# Mutating a nanobody against a phage tail assembly protein

The target was a phage tail assembly protein, with the sequence: MAKLPDYLKFNHETGHCDITLSRPLKIAGVDVSVLRMREPTVADQEIASDMGGSDAAREIQTFANLCEQAPDDIRRLPLKDYKRLQSAYISFLD

The starting nanobody, numbered sequentially along its chain, was: DVQLVESGGGLVQPGGSLRLSCAASGRTSDDDVYGWFRQAPGKAREFVVAIIDGVPANDAVSLEGRFTISRDNAKNTVYLQINSLRPEDTAVYYCASSGLIFLRGIPTEGSFDYWGQGTLVTVSS

This is the structural model for those sequences.
Amino acid sequence: MAKLPDYLKFNHETGHCDITLSRPLKIAGVDVSVLRMREPTVADQEIASDMGGSDAAREIQTFANLCEQAPDDIRRLPLKDYKRLQSAYISFLD
Amino acid sequence: DVQLVESGGGLVQPGGSLRLSCAASGRTSDDDVYGWFRQAPGKAREFVVAIIDGVPANDAVSLEGRFTISRDNAKNTVYLQINSLRPEDTAVYYCASSGLIFLRGIPTEGSFDYWGQGTLVTVSS
């Protein structure tokens, strides 16, 4: 049984995961240190499947929607922090 | 640059189990992505499973639950546990690493930057 990484905080009552970033991301002039991802639904998978573009673009858009952020802000994450979002997403599917 | 060295391959009987190891060295990071591929004789190299920042990301080849990936950060080593071995699992198994892969789609050889030399697993009675 793998332990969840320390940067993930799940709230099963609300269906969200709070993801602590390794360093702040500046969004609209504000430093953001925590992103909140909602639980993916079947509709989220359907929307992603209907998109055009590369696999990368579809995944980035999915994370943008789940975190209520612009895709370009997701693209600006350091790779380390993008992988934290991936870990959260995978953990919802467990 | 990253160096990957697989070990643990060998001859096993059907129904047996085997644990493959992949020792990583060089310019590695704790959050690097690792994956296992395999290549059966006369076939293309196919994706088996990956692990992202310590969290396994299972894919179509591992849906039967027979392949389990894990990582020991202290030893900088990635493992592939293969259970209930079948003759069709006979292949050279390759460890690969990258700074990032995407969860959408099945990873290909082009998805990974660094590769080991492979370790042979032969399943026969």

All structures and outcomes here were predicted by a model rather than measured, and real binding may differ.

## V55Y and G105Y

The first mutant placed tyrosines at the binder's Val55, which lay against target Pro5 and Ile90, and Gly105, which grazed target Asp55. It ranked far lower than the starting design and could not be placed reliably on the target. One or both rings may have lacked room.

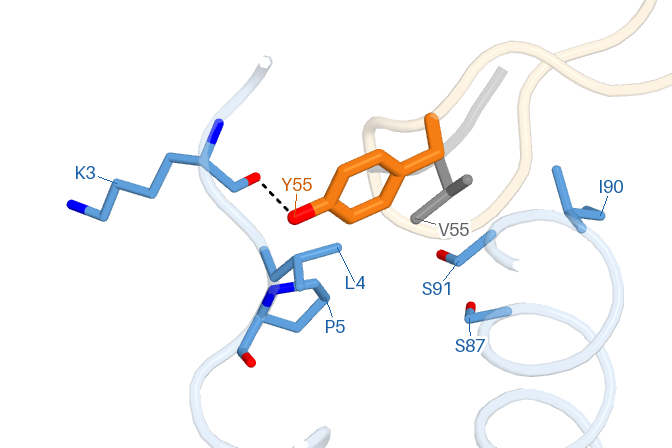
V55Y, with the old side chain in gray, the new one in orange, and target residues including Pro5, Ser87 and Ile90 in blue. Here and below, any dashes link polar atoms that lie close in one sampled model; the text goes by what most predictions agree on, which may be fewer bonds.

## V55G and L100I

V55G removed the same valine's side chain, while L100I reshaped a CDR3 leucine that rested on target Leu79 and Tyr82. The pair ranked lower than the start. No dependable complex emerged, but the mutations plausibly cost nonpolar contact.

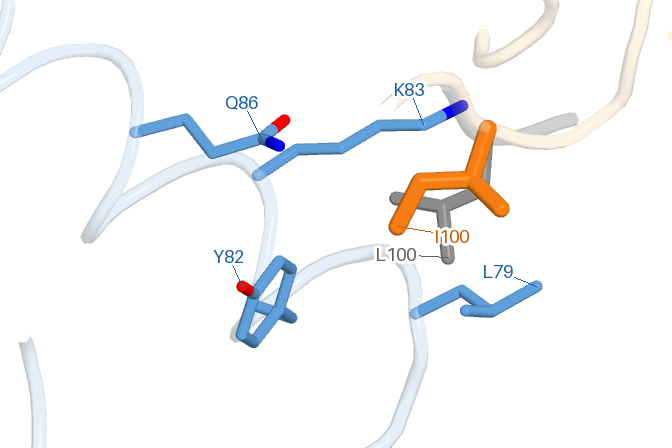
L100I beside target Leu79, Tyr82, Lys83 and Gln86.

## V55M, G99Y and L103E

Alongside V55M, this mutant replaced the binder's Gly99, whose backbone hydrogen-bonded to target Lys83, and Leu103, which sat against target Glu59, Gln86 and Ile90. It ranked far lower, and its position was uncertain. Repulsion between the new glutamate and target Glu59 was one possible cause.

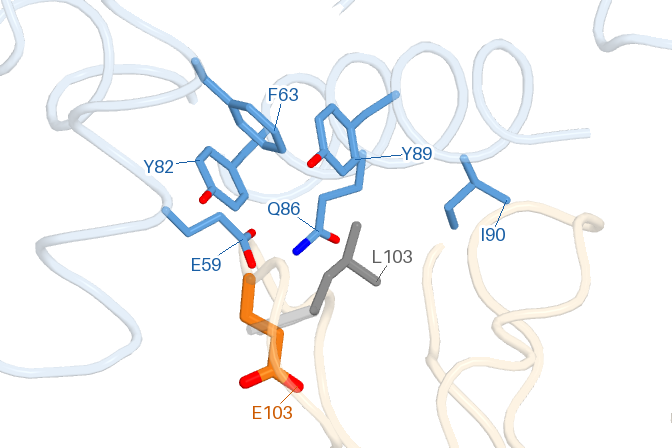
L103E laid onto the earlier design's pose, near target Glu59, Gln86 and Ile90.

## A57K, F102R and G105N

The binder's Phe102 nestled among target Ala56, Glu59 and Tyr82, whereas its Ala57 and Gly105 only brushed target Ile90 and Asp55, respectively. With charged or polar residues at all three, the design ranked far lower and had no convincing placement. Loss of the aromatic ring was a likely contributor.

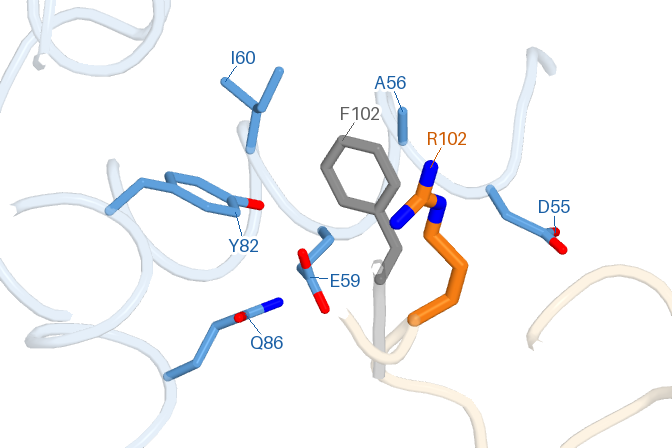
F102R among target Ala56, Glu59, Ile60 and Tyr82.

## D31N, A57E and L100F

D31N neutralized a CDR1 aspartate that formed a salt bridge with target Lys83, A57E put a charge near target Ile90, and L100F enlarged the residue on target Leu79 and Tyr82. This mutant ranked lower, leaving the start as the best design so far. Its geometry was unreliable, though either change of charge could have hurt.

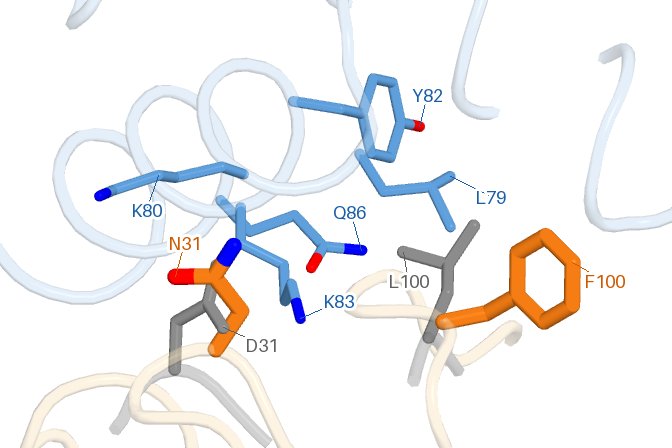
L100F and D31N laid onto the earlier design's pose, near target Leu79, Tyr82 and Lys83.

## Y34F, A57L and R104F

The binder's Arg104 hydrogen-bonded to target Gln45 and lay against target Asp55 and the like-charged Arg58. It was mutated along with Ala57, at the edge of target Ile90, and Tyr34, which had no steady contact. The mutant ranked higher, and all three mutations were carried forward.

Phe104 kept a backbone hydrogen bond to target Glu59 and spread across target Ala48, Asp55, Arg58, Glu59, Thr62 and Tyr89. Leu57 settled on target Ile90, while Phe34 stayed out of contact. Broader packing and relief of charge repulsion probably outweighed the lost bond to Gln45.

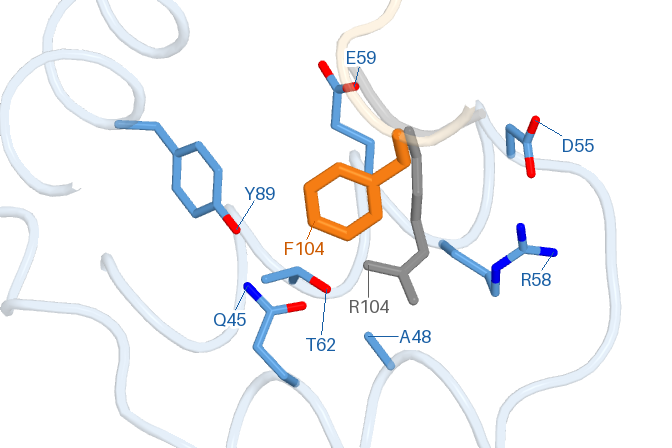
R104F among target Ala48, Arg58, Glu59, Thr62 and Tyr89.

## D31Q, G99E and L103N

D31Q and G99E altered binder residues that engaged target Lys83, and L103N replaced the leucine lying against target Glu59, Gln86, Tyr89 and Ile90. The result ranked far lower than the best design so far, without a trustworthy structure. A short, polar asparagine may have suited the leucine's partly nonpolar surroundings poorly.

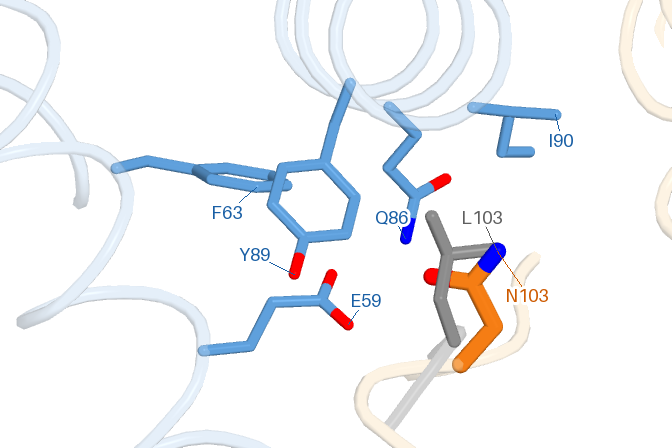
L103N near target Glu59, Gln86, Tyr89 and Ile90.

## D53T, L103A and F104L

D53T changed a CDR2 residue hydrogen-bonded to target Tyr7, while L103A and F104L shrank the side chains around target Glu59. The mutant ranked lower. Thr53 bonded to target Tyr7 and Ser87, but Ala103 packed only against target Ile90, and Leu104 no longer reached target Ala48 or Asp55. The added hydrogen bonding apparently could not offset the thinner packing.

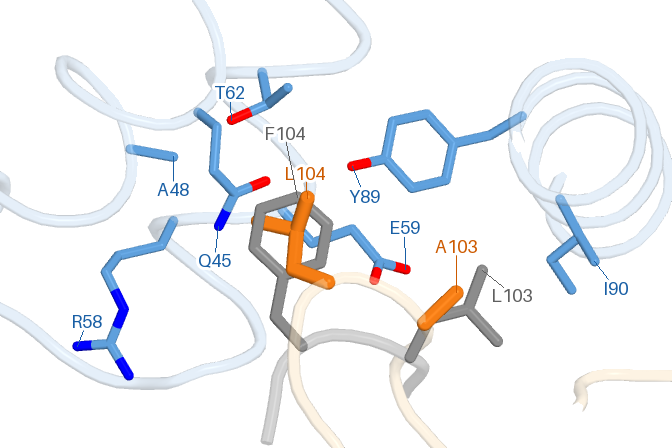
F104L and L103A near target Arg58, Glu59, Tyr89 and Ile90.

## L100F, I101F and S111A

In the binder, Leu100 touched target Leu79, Tyr82 and Lys83, Ile101 made a backbone hydrogen bond to target Gln86, and Ser111 had no stable contact. Mutating all three gave a design that ranked higher and became the best so far.

Both phenylalanines kept their predecessors' partners, and Ala111 remained uninvolved. Elsewhere, Asp31 gained a salt bridge to target Lys80, Ile52 reached target Gln86 and Phe102 reached target Ile60, although Gly99 lost its bond to target Lys83. The larger rings may have seated the loops better. L100F had also appeared in a lower-ranked mutant, showing how little a combined outcome says about one mutation.

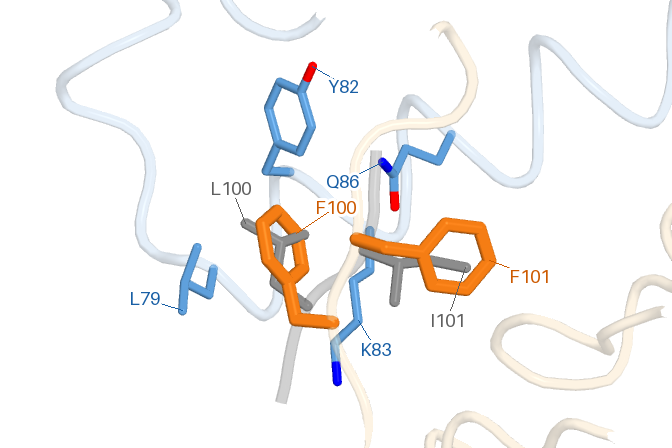
L100F and I101F with target Leu79, Tyr82, Lys83 and Gln86.

## F102W and L103V

F102W enlarged the ring lying among target Ala56, Glu59, Ile60 and Tyr82, and L103V shortened its neighbor on target Glu59, Gln86 and Ile90. Together they ranked lower. Trp102 kept the same partners, Val103 traded packing on target Glu59 for Tyr89, and the salt bridge to target Lys80 disappeared. This suggested that shape mattered even among hydrophobic residues.

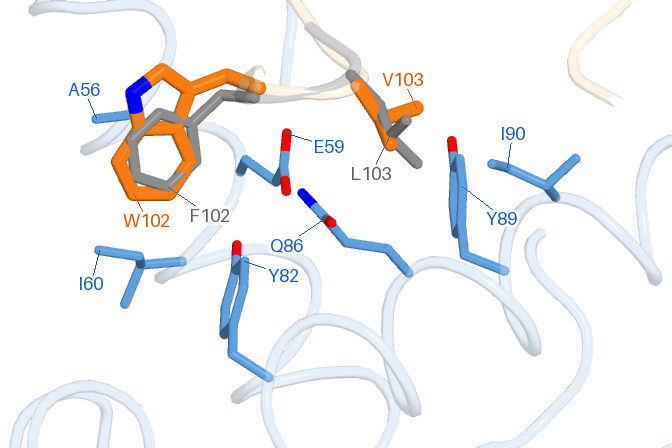
F102W and L103V near target Glu59, Ile60, Tyr82 and Ile90.

## L57Y and F101E

Tyrosine replaced the binder's Leu57, which rested on target Ile90, and glutamate replaced Phe101, which met target Gln86 only through a backbone bond. The mutant ranked far lower. Both contacts survived, so they did not explain the drop. Ile52 lost its hold on target Gln86 and Ser87, hinting at an indirect shift of the loops.

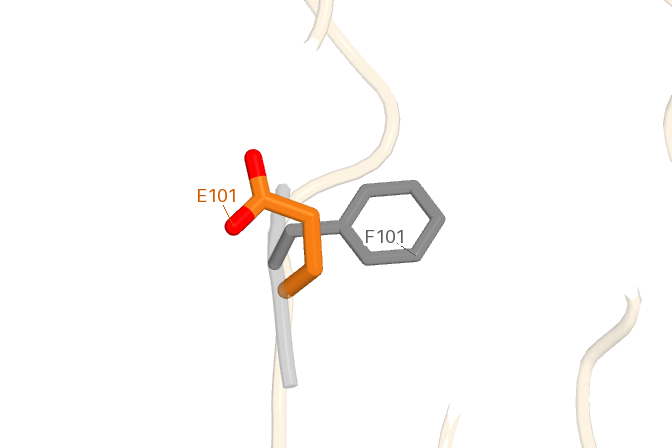
F101E, with no target residue close enough to be drawn.

## V33Y and F102Q

V33Y enlarged a CDR1 residue that skimmed target Lys83, while F102Q removed the ring beside target Ile60 and Tyr82. This combination ranked far lower. Tyr33 packed against target Lys83 and hydrogen-bonded to target Gln86, but Gln102 retained only target Ala56. The lost aromatic packing probably dominated.

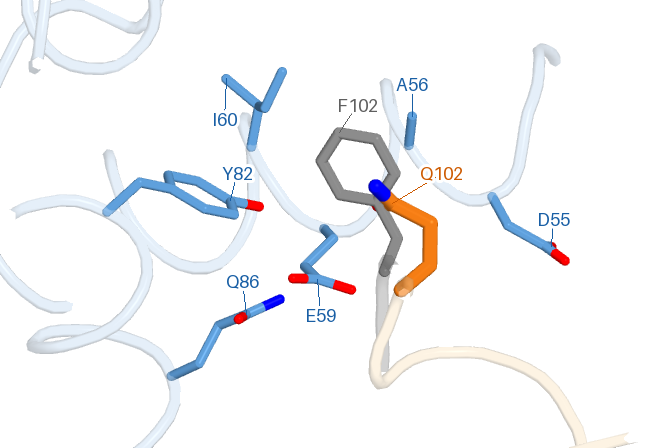
F102Q among target Ala56, Glu59, Ile60 and Tyr82.

## I52L, P56G and F104R

F104R restored arginine in place of the ring spanning target Arg58, Thr62 and Tyr89. I52L altered a residue touching target Gln86, Ser87 and Ile90, and P56G one that grazed Ile90. The design ranked far lower. Arg104 regained target Gln45 but otherwise touched only Asp55, and Leu52 lost target Ile90, consistent with a need for close nonpolar packing.

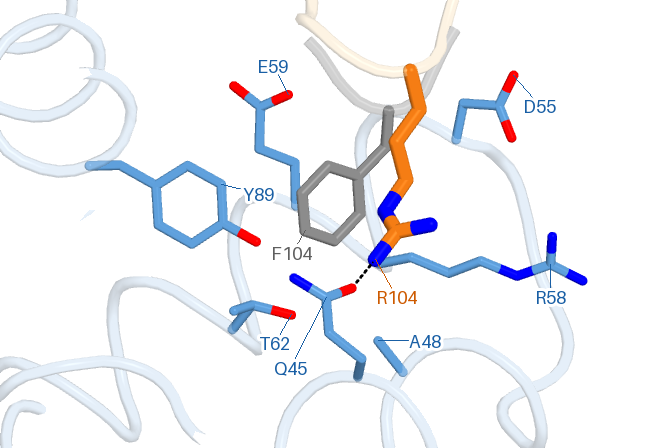
F104R near target Gln45, Asp55, Arg58 and Tyr89.

## F100Y, F101V and L103F

These mutations changed the binder's Phe100, on target Leu79, Tyr82 and Lys83, and its Phe101 and Leu103, both in contact with target Gln86. They ranked far lower. Tyr100 and Val101 kept the earlier partners, but Phe103 stopped packing against target Glu59, and Ile52 lost target Gln86 and Ser87. A ring may have been too bulky at position 103, though the contacts hardly explained so large a fall.

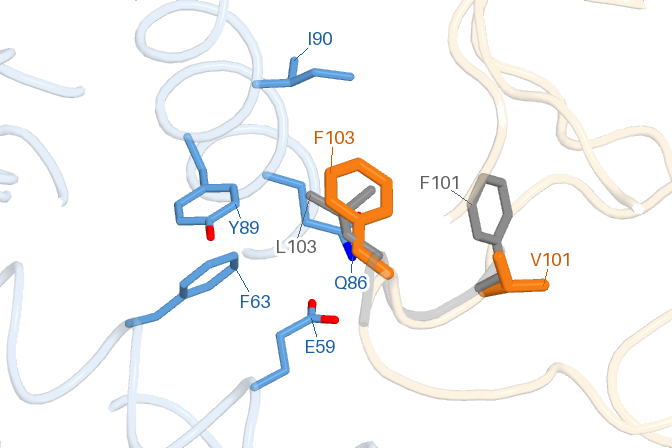
L103F and F101V with target Glu59, Phe63, Gln86 and Ile90.

## I52R, F102I and L103Q

Charged or polar residues replaced the binder's Ile52 and Leu103, both on target Gln86 and Ile90, and isoleucine replaced Phe102 beside target Tyr82. The mutant ranked far lower and could not be positioned with confidence, probably because so much hydrophobic packing was disturbed at once.

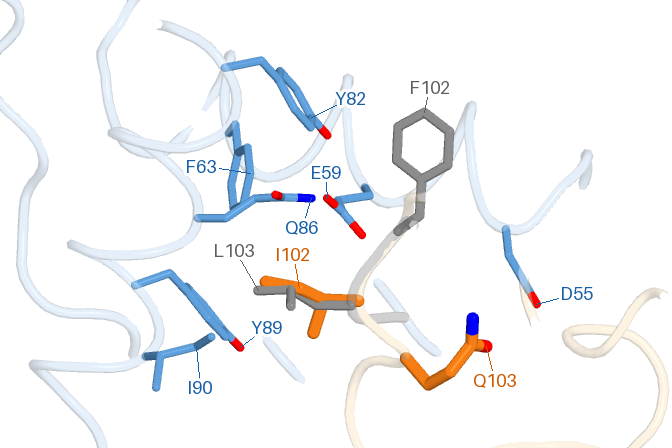
F102I and L103Q near target Glu59, Tyr82, Gln86 and Ile90.

## V55L, F100L and G105Y

V55L lengthened the residue on target Pro5, Ser87 and Ile90, F100L removed the ring on target Leu79 and Tyr82, and G105Y added one near target Asp55. The ranking was far lower. Tyr105 did reach that aspartate, but Leu55 kept only target Ser87 and Leu100 lost steady contact. Since leucine had packed there in earlier designs, the whole binder had probably shifted.

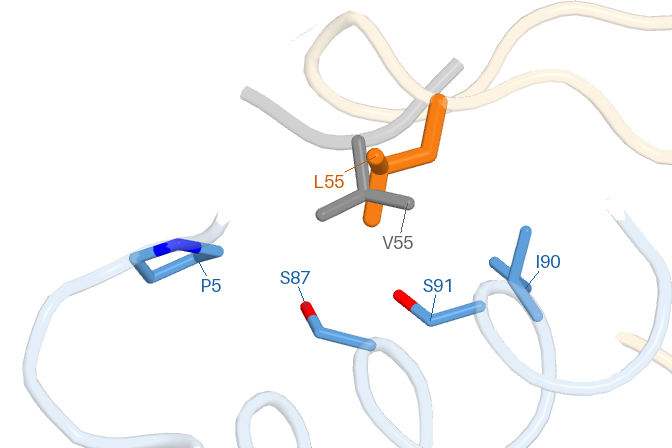
V55L beside target Pro5, Ser87, Ile90 and Ser91.

## G54Y, V55L and F104K

Here V55L accompanied mutations of the binder's Gly54, which had no steady contact, and Phe104, which covered the patch around target Arg58. This mutant also ranked far lower. Tyr54 reached target Lys3, but Leu55 lost target Ile90 and Lys104 kept only target Asp55. Like arginine, lysine seemed ill suited to a site beside a positive charge.

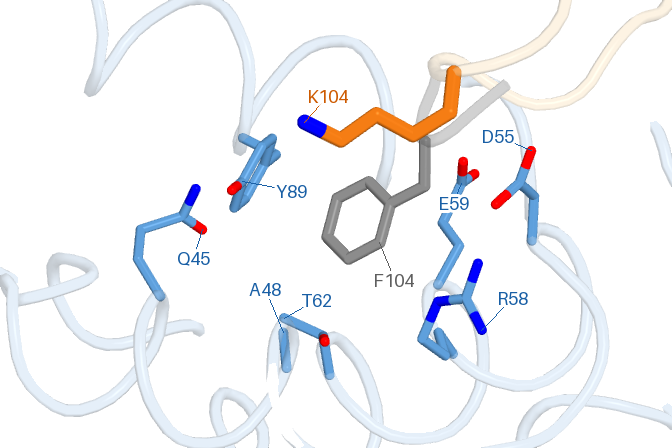
F104K near target Asp55, Arg58, Thr62 and Tyr89.

## P56L, F102H and I106N

The binder's Pro56 and Ile106 lightly touched target Ile90 and Asp55, respectively, while its Phe102 lay between target Ile60 and Tyr82. With all three mutated, the design ranked far lower. Leu56 stayed peripheral, Asn106 made no steady contact, and His102 lost target Ile60. The smaller, more polar ring may have fitted less well, and losing proline may have loosened CDR2.

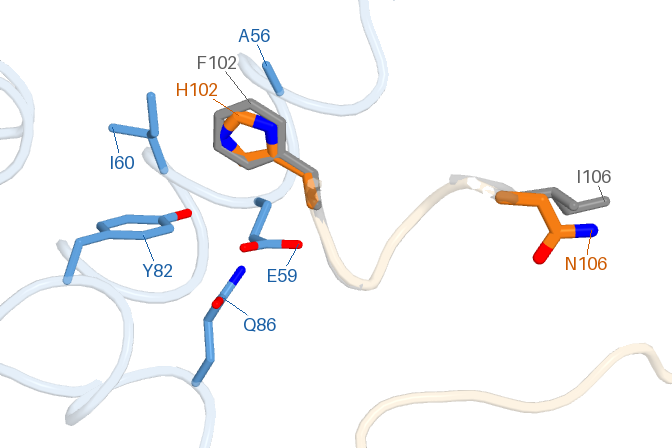
F102H and I106N with target Ala56, Glu59, Ile60 and Tyr82.

## G54I and N58K

G54I added a side chain at a CDR2 position without steady contact, and N58K replaced a residue that brushed target Asp94. The mutant ranked higher, and both mutations were kept. Ile54 lay against target Lys3, Leu4 and Pro5, whereas Lys58 had no stable partner. The new packing probably outweighed small losses, including Ile52's backbone bond to target Ser87, although neither mutation was tested alone.

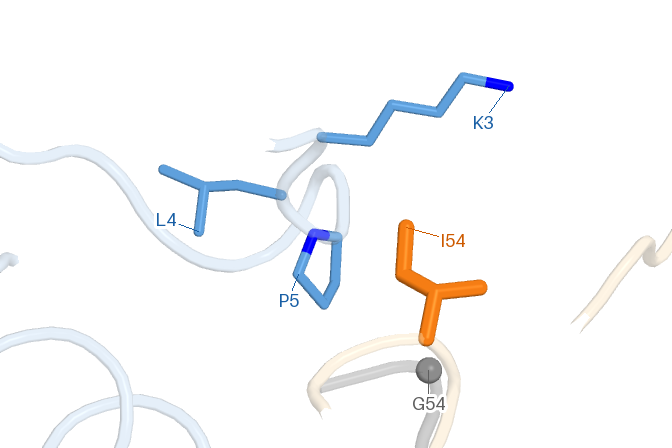
G54I beside target Lys3, Leu4 and Pro5.

## The final design

The best design overall carried Y34F, G54I, A57L, N58K, L100F, I101F, R104F and S111A, and ranked far higher than the start.

Its sequence was: DVQLVESGGGLVQPGGSLRLSCAASGRTSDDDVFGWFRQAPGKAREFVVAIIDIVPLKDAVSLEGRFTISRDNAKNTVYLQINSLRPEDTAVYYCASSGFFFLFGIPTEGAFDYWGQGTLVTVSS

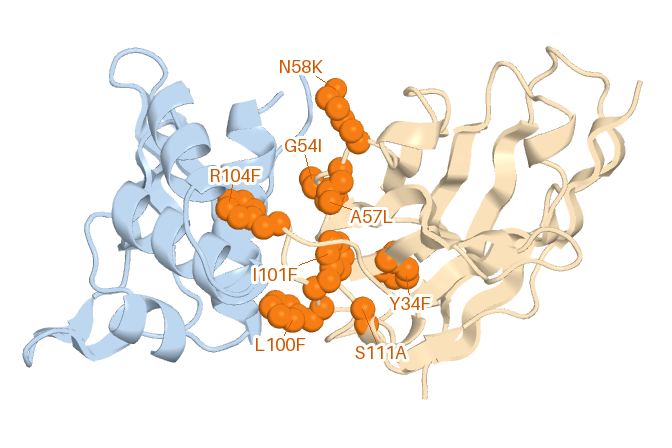
The final complex, with the target in pale blue, the binder in pale orange and the side chains that differ from the start as orange spheres.

## What the predictions favored

The predictions favored a hydrophobic CDR3 lying across the target's helices, with backbone hydrogen bonds to target Glu59 and Gln86. Phenylalanine suited binder position 100 against target Leu79 and Tyr82, position 102 against target Ile60 and Tyr82, and position 104 against target Arg58, Thor62 and Tyr89. The best designs also had phenylalanine at 101 and a medium-sized leucine at 103.

In CDR2, they favored aliphatic side chains: Ile52, Val55 and Leu57 around target Ile90, and Ile54 on the target's N-terminal loop. The binder's Asp53 added a hydrogen bond to target Tyr7.

Mutants ranked lower whenever they replaced the binder's Val55, Phe102 or Leu103, or introduced a positive charge at 104, glutamate at 101, or side chains at Gly99 or Gly105. Because mutations always came in combination, these preferences remain inferences. The broadest lesson was that new peripheral contacts did not make up for disturbing the predicted hydrophobic core.